Changes to a minibinder against a staphylococcal NUDIX hydrolase

The site on this NUDIX hydrolase from Staphylococcus pseudintermedius posed a mixed chemical problem: aliphatic and aromatic side chains lay among charged groups and exposed strand edges. A 63-residue minibinder had to cover the nonpolar surface without depriving polar groups of partners.

Target sequence: MTEILNIYFKNKQYKGTMNRADVHKYSEWHETFQCIFTTKEYILLQERSALLSDYPGLLDVTVGGHIQSDENISDGTREIKEEMGLNIDFNRLEFLCTIPESINDKFIDNEFINIYTLELEDTELNNIRFNDGEVTELYKIKKTDFFLFSTNSIDN

Starting binder: LTLFGLRLRVEDDPRTGRRGRRTTANVDEAPSARLARPPPPADPETRRAWEAALRLFLAVIRR

All structures and effects on binding were computed, from a model's assessment of each interface, and none was measured. Each candidate was compared with the template, the best design up to that point. Changed residues belong to the binder; the partners they contact belong to the target.

(1) Changing glycine 20 to leucine, in a strand, and arginine 55 to lysine, in the helix, was predicted to be harmless. Gly20 had grazed Tyr139 and Arg55 had rested on Ile154, whereas neither replacement found a steady partner. Those contacts appeared dispensable, and the template was kept.

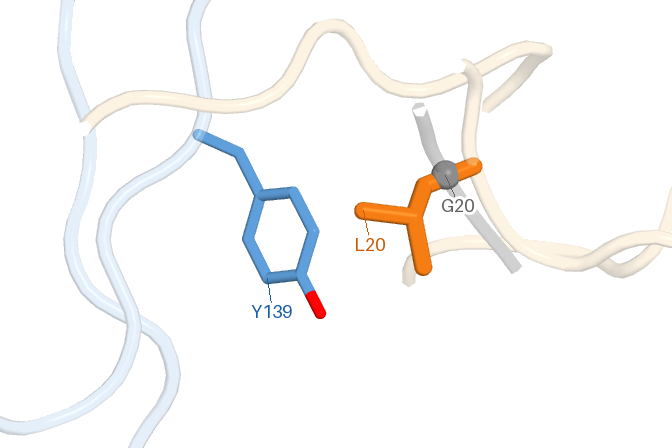
Glycine 20 to leucine near Tyr139, with the old residue gray, the new one orange and the target blue. Throughout, dashed lines are the polar contacts of just the one model drawn; the text goes by what most predictions agree on, which may be fewer bonds.

(2) Arginine 19 to lysine with alanine 33 to threonine left predicted binding about the same, and neither was adopted. In its loop, Lys19 kept the positive charge but lost the salt bridge to Glu47, only brushing Tyr139. Strand residue Thr33 lay against Phe149, as alanine had.

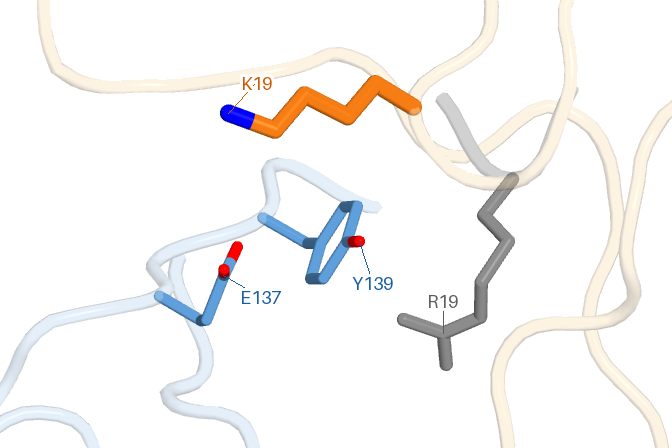
Arginine 19 to lysine near target Glu137 and Tyr139, with the old binder laid onto the new pose.

(3) No appreciable effect was predicted for leucine 1 to glutamate and alanine 36 to lysine, both in loops. Glu1 preserved the backbone hydrogen bond to Glu101, which requires no particular side chain, and added one to Tyr55. Lys36 gave up a marginal contact with Leu58. The template stood.

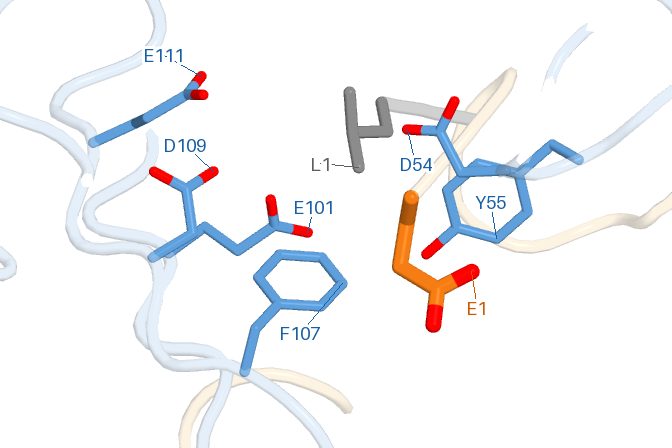
Leucine 1 to glutamate near target Tyr55 and Glu101.

(4) Glutamate 29 to glutamine and leucine 56 to alanine were together predicted to be harmless, and were set aside. Strand residue Gln29 lost the hydrogen bond to Tyr42 but still lay against Tyr42 and Lys140. In the helix, the shorter Ala56 kept Leu96 and released Cys97.

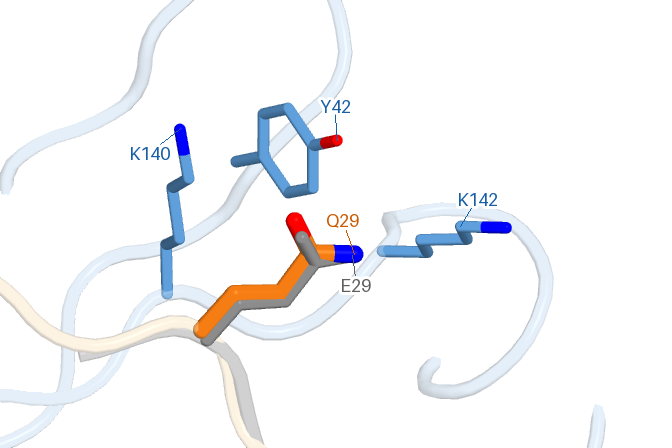
Glutamate 29 to glutamine beside target Tyr42, Lys140 and Lys142.

(5) Two helix changes, leucine 58 to tyrosine and isoleucine 61 to methionine, were predicted to be neutral. Tyr58 retained Phe147 but lost Phe146 and Ser150. The flexible Met61 reached Phe146 while holding Ile43 and Lys143, possibly compensating. The template was unchanged.

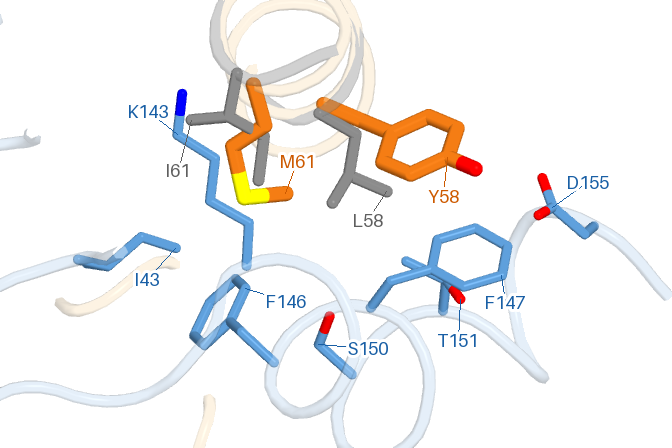
Leucine 58 to tyrosine and isoleucine 61 to methionine near target Ile43, Phe146 and Phe147.

(6) Predicted binding hardly moved with the loop changes leucine 6 to methionine and arginine 19 to isoleucine. Met6 extended from Phe146 to Phe149, Ser150 and Ser153, while the uncharged Ile19 forfeited the Glu47 salt bridge. Gains and losses may have cancelled, and neither change was retained.

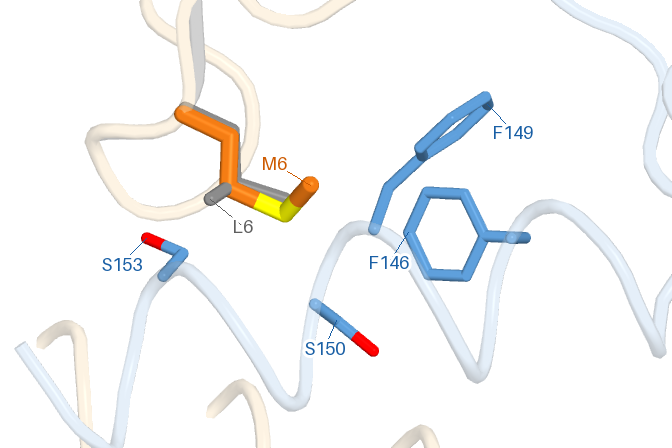
Leucine 6 to methionine against target Phe146, Phe149, Ser150 and Ser153.

(7) Valine 10 to isoleucine with leucine 54 to isoleucine was predicted to be harmless, leaving the template in place. Ile10, branched at the beta carbon like valine and well suited to its strand, kept Leu59 and Tyr139. Helix residue Ile54 held Ile154 but withdrew from Phe146 and Ser150.

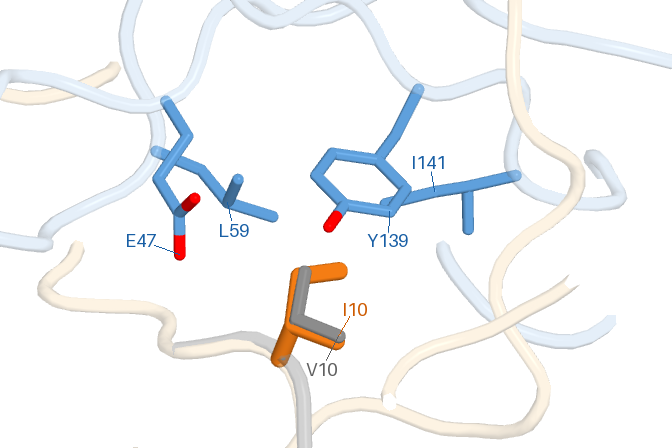
Valine 10 to isoleucine beside target Leu59 and Tyr139.

(8) Valine 10 to tryptophan and alanine 42 to leucine were predicted to impair binding, and were discarded. Trp10 added Ile141 to the Leu59 and Tyr139 contacts, while loop residue Leu42 lost alanine's light touch on Ser102 and Ile103. Binder Glu29 also parted from Tyr42. The bulky indole may have displaced the neighboring strands, although neither change was tested alone.

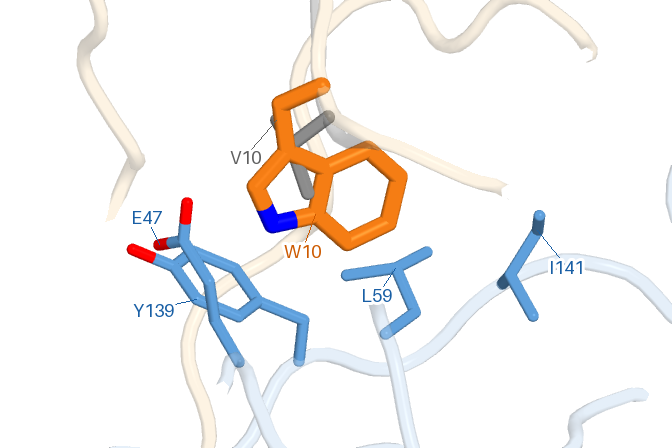
Valine 10 to tryptophan near target Leu59, Tyr139 and Ile141.

(9) A lone loop change, arginine 7 to leucine, was predicted to stabilize the complex. Both side chains lay against Tyr55 and Leu58, but leucine plausibly suited this nonpolar patch by covering it without bringing a charge. Binder Leu1 also gained contacts with Ile103 and Asp109 and a backbone hydrogen bond to Glu111. This candidate became the template.

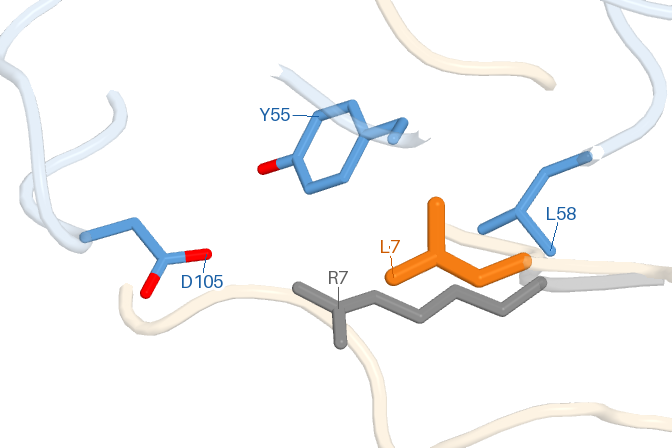
Arginine 7 to leucine beside target Tyr55, Leu58 and Asp105.

(10) Phenylalanine 57 to isoleucine with arginine 62 to valine, both in the helix, was predicted to destabilize the complex severely. Phe57 had filled a pocket formed by Ile36, Thr38, Ile43, Leu96, Thr117 and Phe146; the smaller Ile57 reached only Ile36 and Leu96. Because Val62 preserved the Phe147 contact, the underfilled pocket seemed the likelier cause. Both changes were dropped.

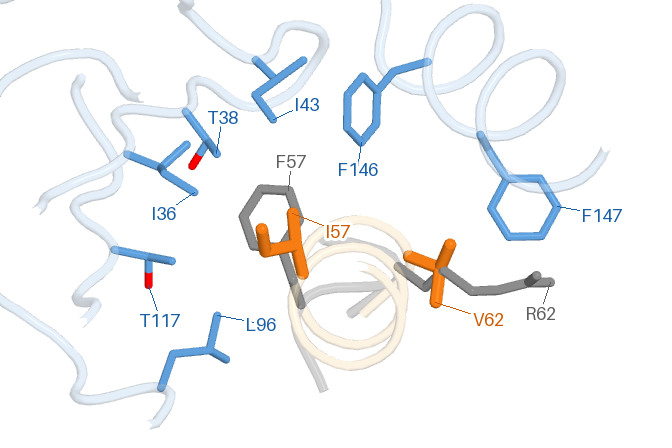
Phenylalanine 57 to isoleucine and arginine 62 to valine near target Ile36, Leu96, Phe146 and Phe147.

(11) Improved binding was predicted for alanine 25 to proline with alanine 33 to isoleucine, and both entered the template. Pro25 settled against Asn126, which alanine had only skimmed, and may have stiffened its loop. Ile33 kept Phe149 and extended to Ile141, probably burying more nonpolar surface. Their separate contributions remained unknown.

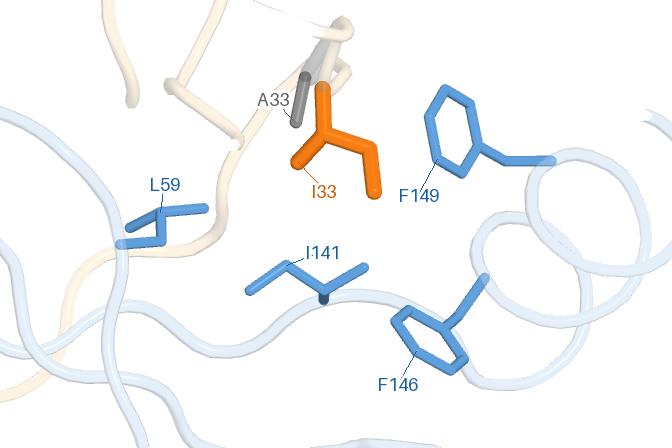
Alanine 33 to isoleucine beside target Ile141 and Phe149.

(12) Valine 10 to leucine and alanine 49 to tyrosine were predicted to be very harmful, and were rejected. Val10 had lain against Leu59 and Tyr139, and helix residue Ala49 had just reached Ile99 and Pro100. The model could not place the altered binder reliably, so no new contacts could explain the result. The tyrosine ring may have lacked room.

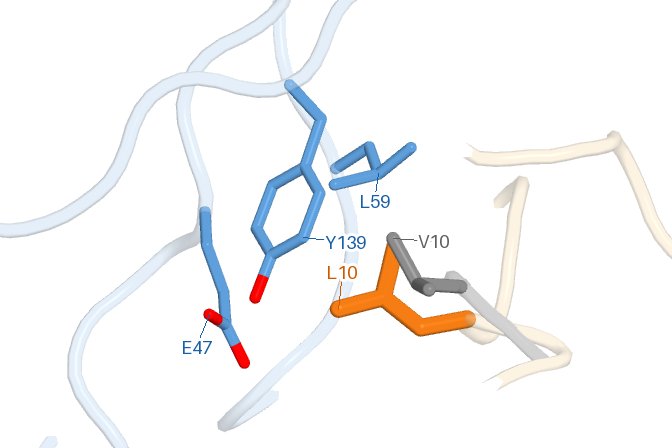
Valine 10 to leucine with target Glu47, Leu59 and Tyr139.

(13) Arginine 19 to glutamine with alanine 30 to serine was predicted to make little difference, and the template remained. The Glu47 salt bridge again disappeared. Ala30 had touched Tyr139 and paired backbone to backbone with Lys140; Ser30 instead hydrogen-bonded to the backbones of Lys140 and Lys142, apparently an even exchange.

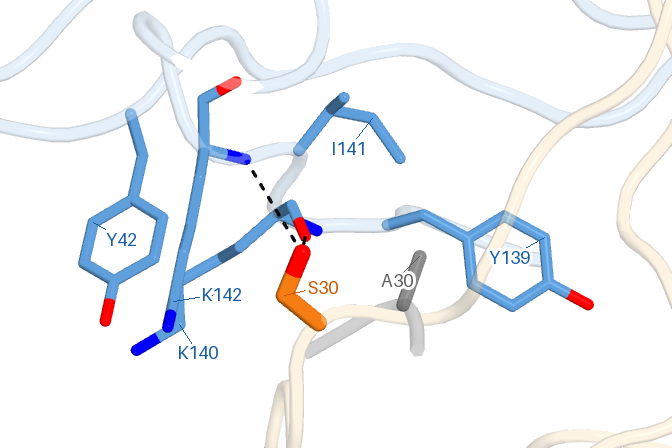
Alanine 30 to serine along target Tyr139, Lys140 and Lys142.

(14) Asparagine 26 to leucine and alanine 30 to glutamine were predicted to be neutral, and went no further. Loop residue Leu26 traded a hydrogen bond to the Ile128 backbone and contact with Phe130 for packing against Leu44, Leu125, Leu138 and Lys140. Gln30 touched Lys142 but lost Tyr139 and the Lys140 pairing, perhaps offsetting that burial.

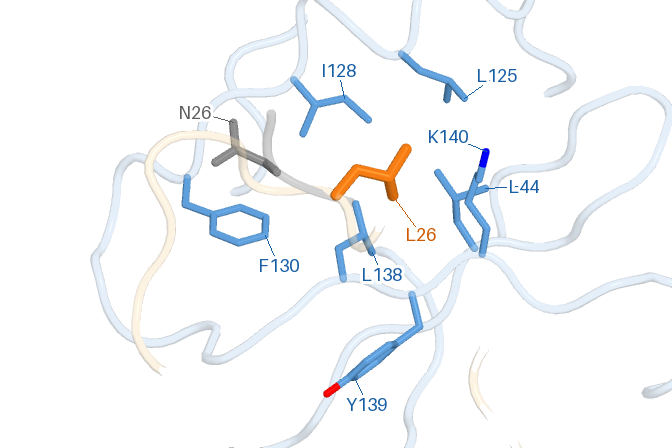
Asparagine 26 to leucine among target Leu44, Leu125, Leu138 and Lys140.

(15) Leucine 1 to valine with threonine 46 to serine was predicted to destabilize the complex, so neither was kept. Val1 held Glu101 but lost Tyr55, Ile103, Phe107 and Asp109. In the helix, Thr46 had touched Glu101 and hydrogen-bonded to the Pro100 and Ser102 backbones; Ser46 made no lasting contact, despite retaining a hydroxyl. Either shortening could have loosened this region.

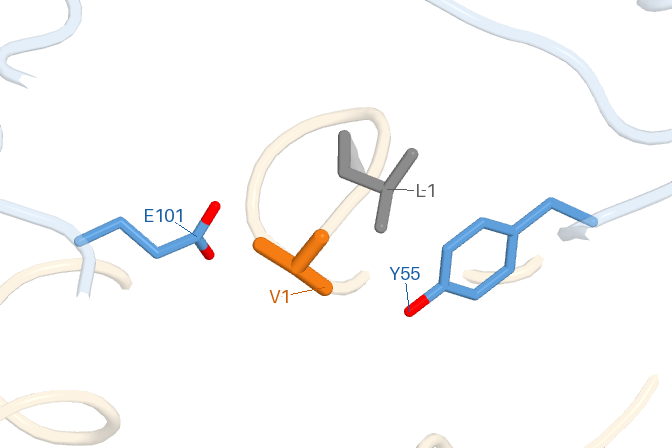
Leucine 1 to valine near target Tyr55 and Glu101, with the old binder laid onto the new pose.

(16) A large loss of binding was predicted for alanine 49 to phenylalanine with leucine 58 to tryptophan, and both were discarded. Ala49 had grazed Ile99 and Pro100, and Leu58 had covered Phe146, Phe147 and Ser150; no dependable binding arrangement emerged afterwards. As in candidate 12, a ring at position 49 was suspect, although tryptophan might also have exceeded the space that accepted tyrosine at 58.

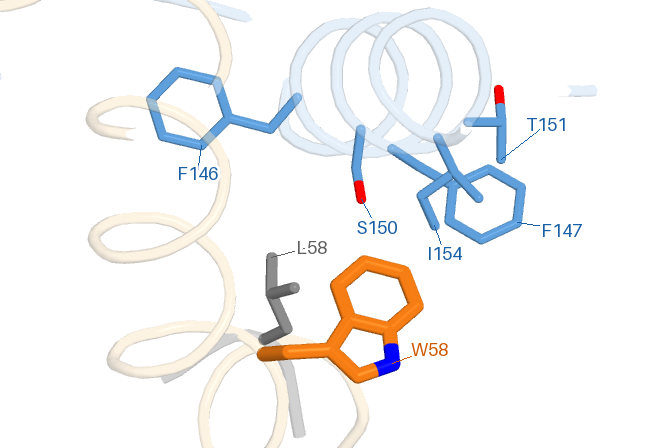
Leucine 58 to tryptophan with target Phe146, Phe147 and Ser150.

(17) Proline 31 to leucine and serine 32 to glycine were predicted to be helpful, and were carried forward. Pro31 had scarcely met Asp145, and neither Ser32 nor the new loop residues touched the target steadily, so local contacts did not explain the gain. A freer loop may have eased strand placement; binder Arg9 gained a hydrogen bond to the Gly57 backbone.

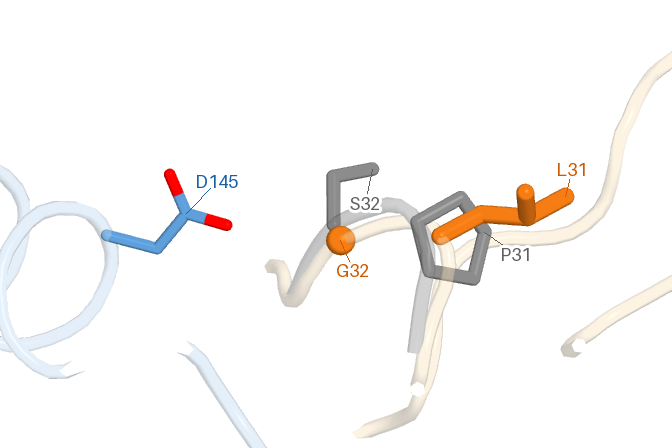
Proline 31 to leucine and serine 32 to glycine near target Asp145.

(18) Leucine 1 to histidine with threonine 24 to asparagine left the predicted stability about level, and the template was retained. His1 abandoned leucine's partners, including Tyr55, Phe107 and Glu101, to touch Asp60 and hydrogen-bond to Gln34. Strand residue Asn24 turned faint contacts into packing against Leu125 and a hydrogen bond to Asn126.

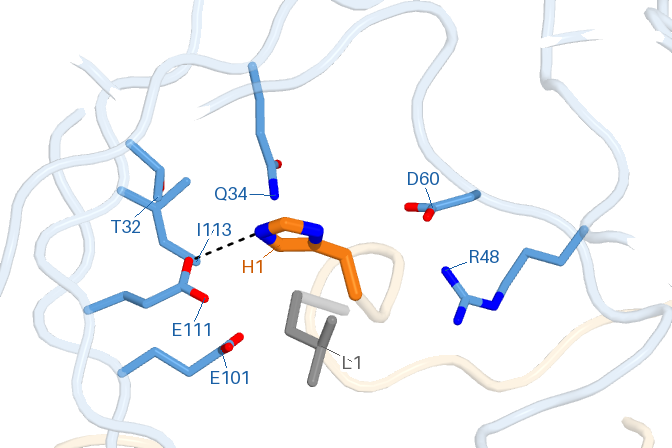
Leucine 1 to histidine near target Gln34, Asp60 and Glu101.

The best design was candidate 17, carrying Leu7, Pro25, Leu31, Gly32 and Ile33. Its interface was modelled with confidence, and it was predicted to bind far better than the starting design.

Final binder: LTLFGLLLRVEDDPRTGRRGRRTTPNVDEALGIRLARPPPPADPETRRAWEAALRLFLAVIRR

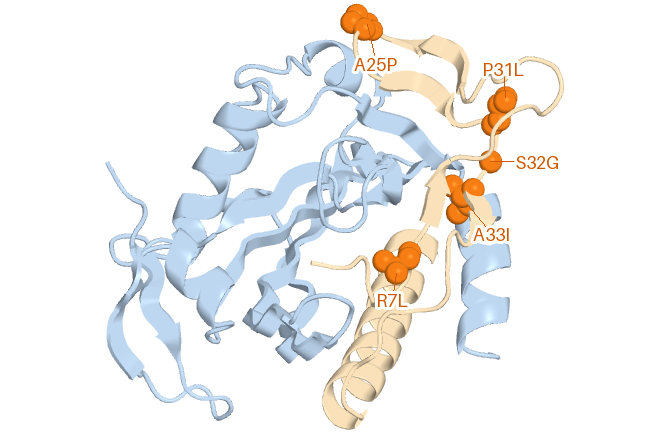
The final complex, with the target pale blue, the binder pale orange and side chains differing from the start as orange spheres.

Overall, the predictions favored nonpolar side chains sized to their sites. The binder's helix appeared to need a large aromatic at 57 for the pocket lined by Ile36, Ile43 and Leu96, with aliphatic residues at 54, 58 and 61 covering the target helix around Phe146 and Phe147. Leucine was preferred to arginine at 7, against Tyr55 and Leu58. Valine or isoleucine suited 10, and isoleucine at 33 was favored together with proline at 25, as was the Leu31 and Gly32 loop.

Polar anchoring came from backbone pairing of binder Leu8 with Leu59, and of binder Asp28 and Ala30 with the Leu138 to Lys140 strand, and from binder Thr46 and Trp50 around Glu101. The salt bridge from binder Arg19 seemed expendable. The predictions argued against rings at 49, tryptophan at 10, a smaller residue at 57 and shortening 1 and 46 together, although each warning rested on paired changes.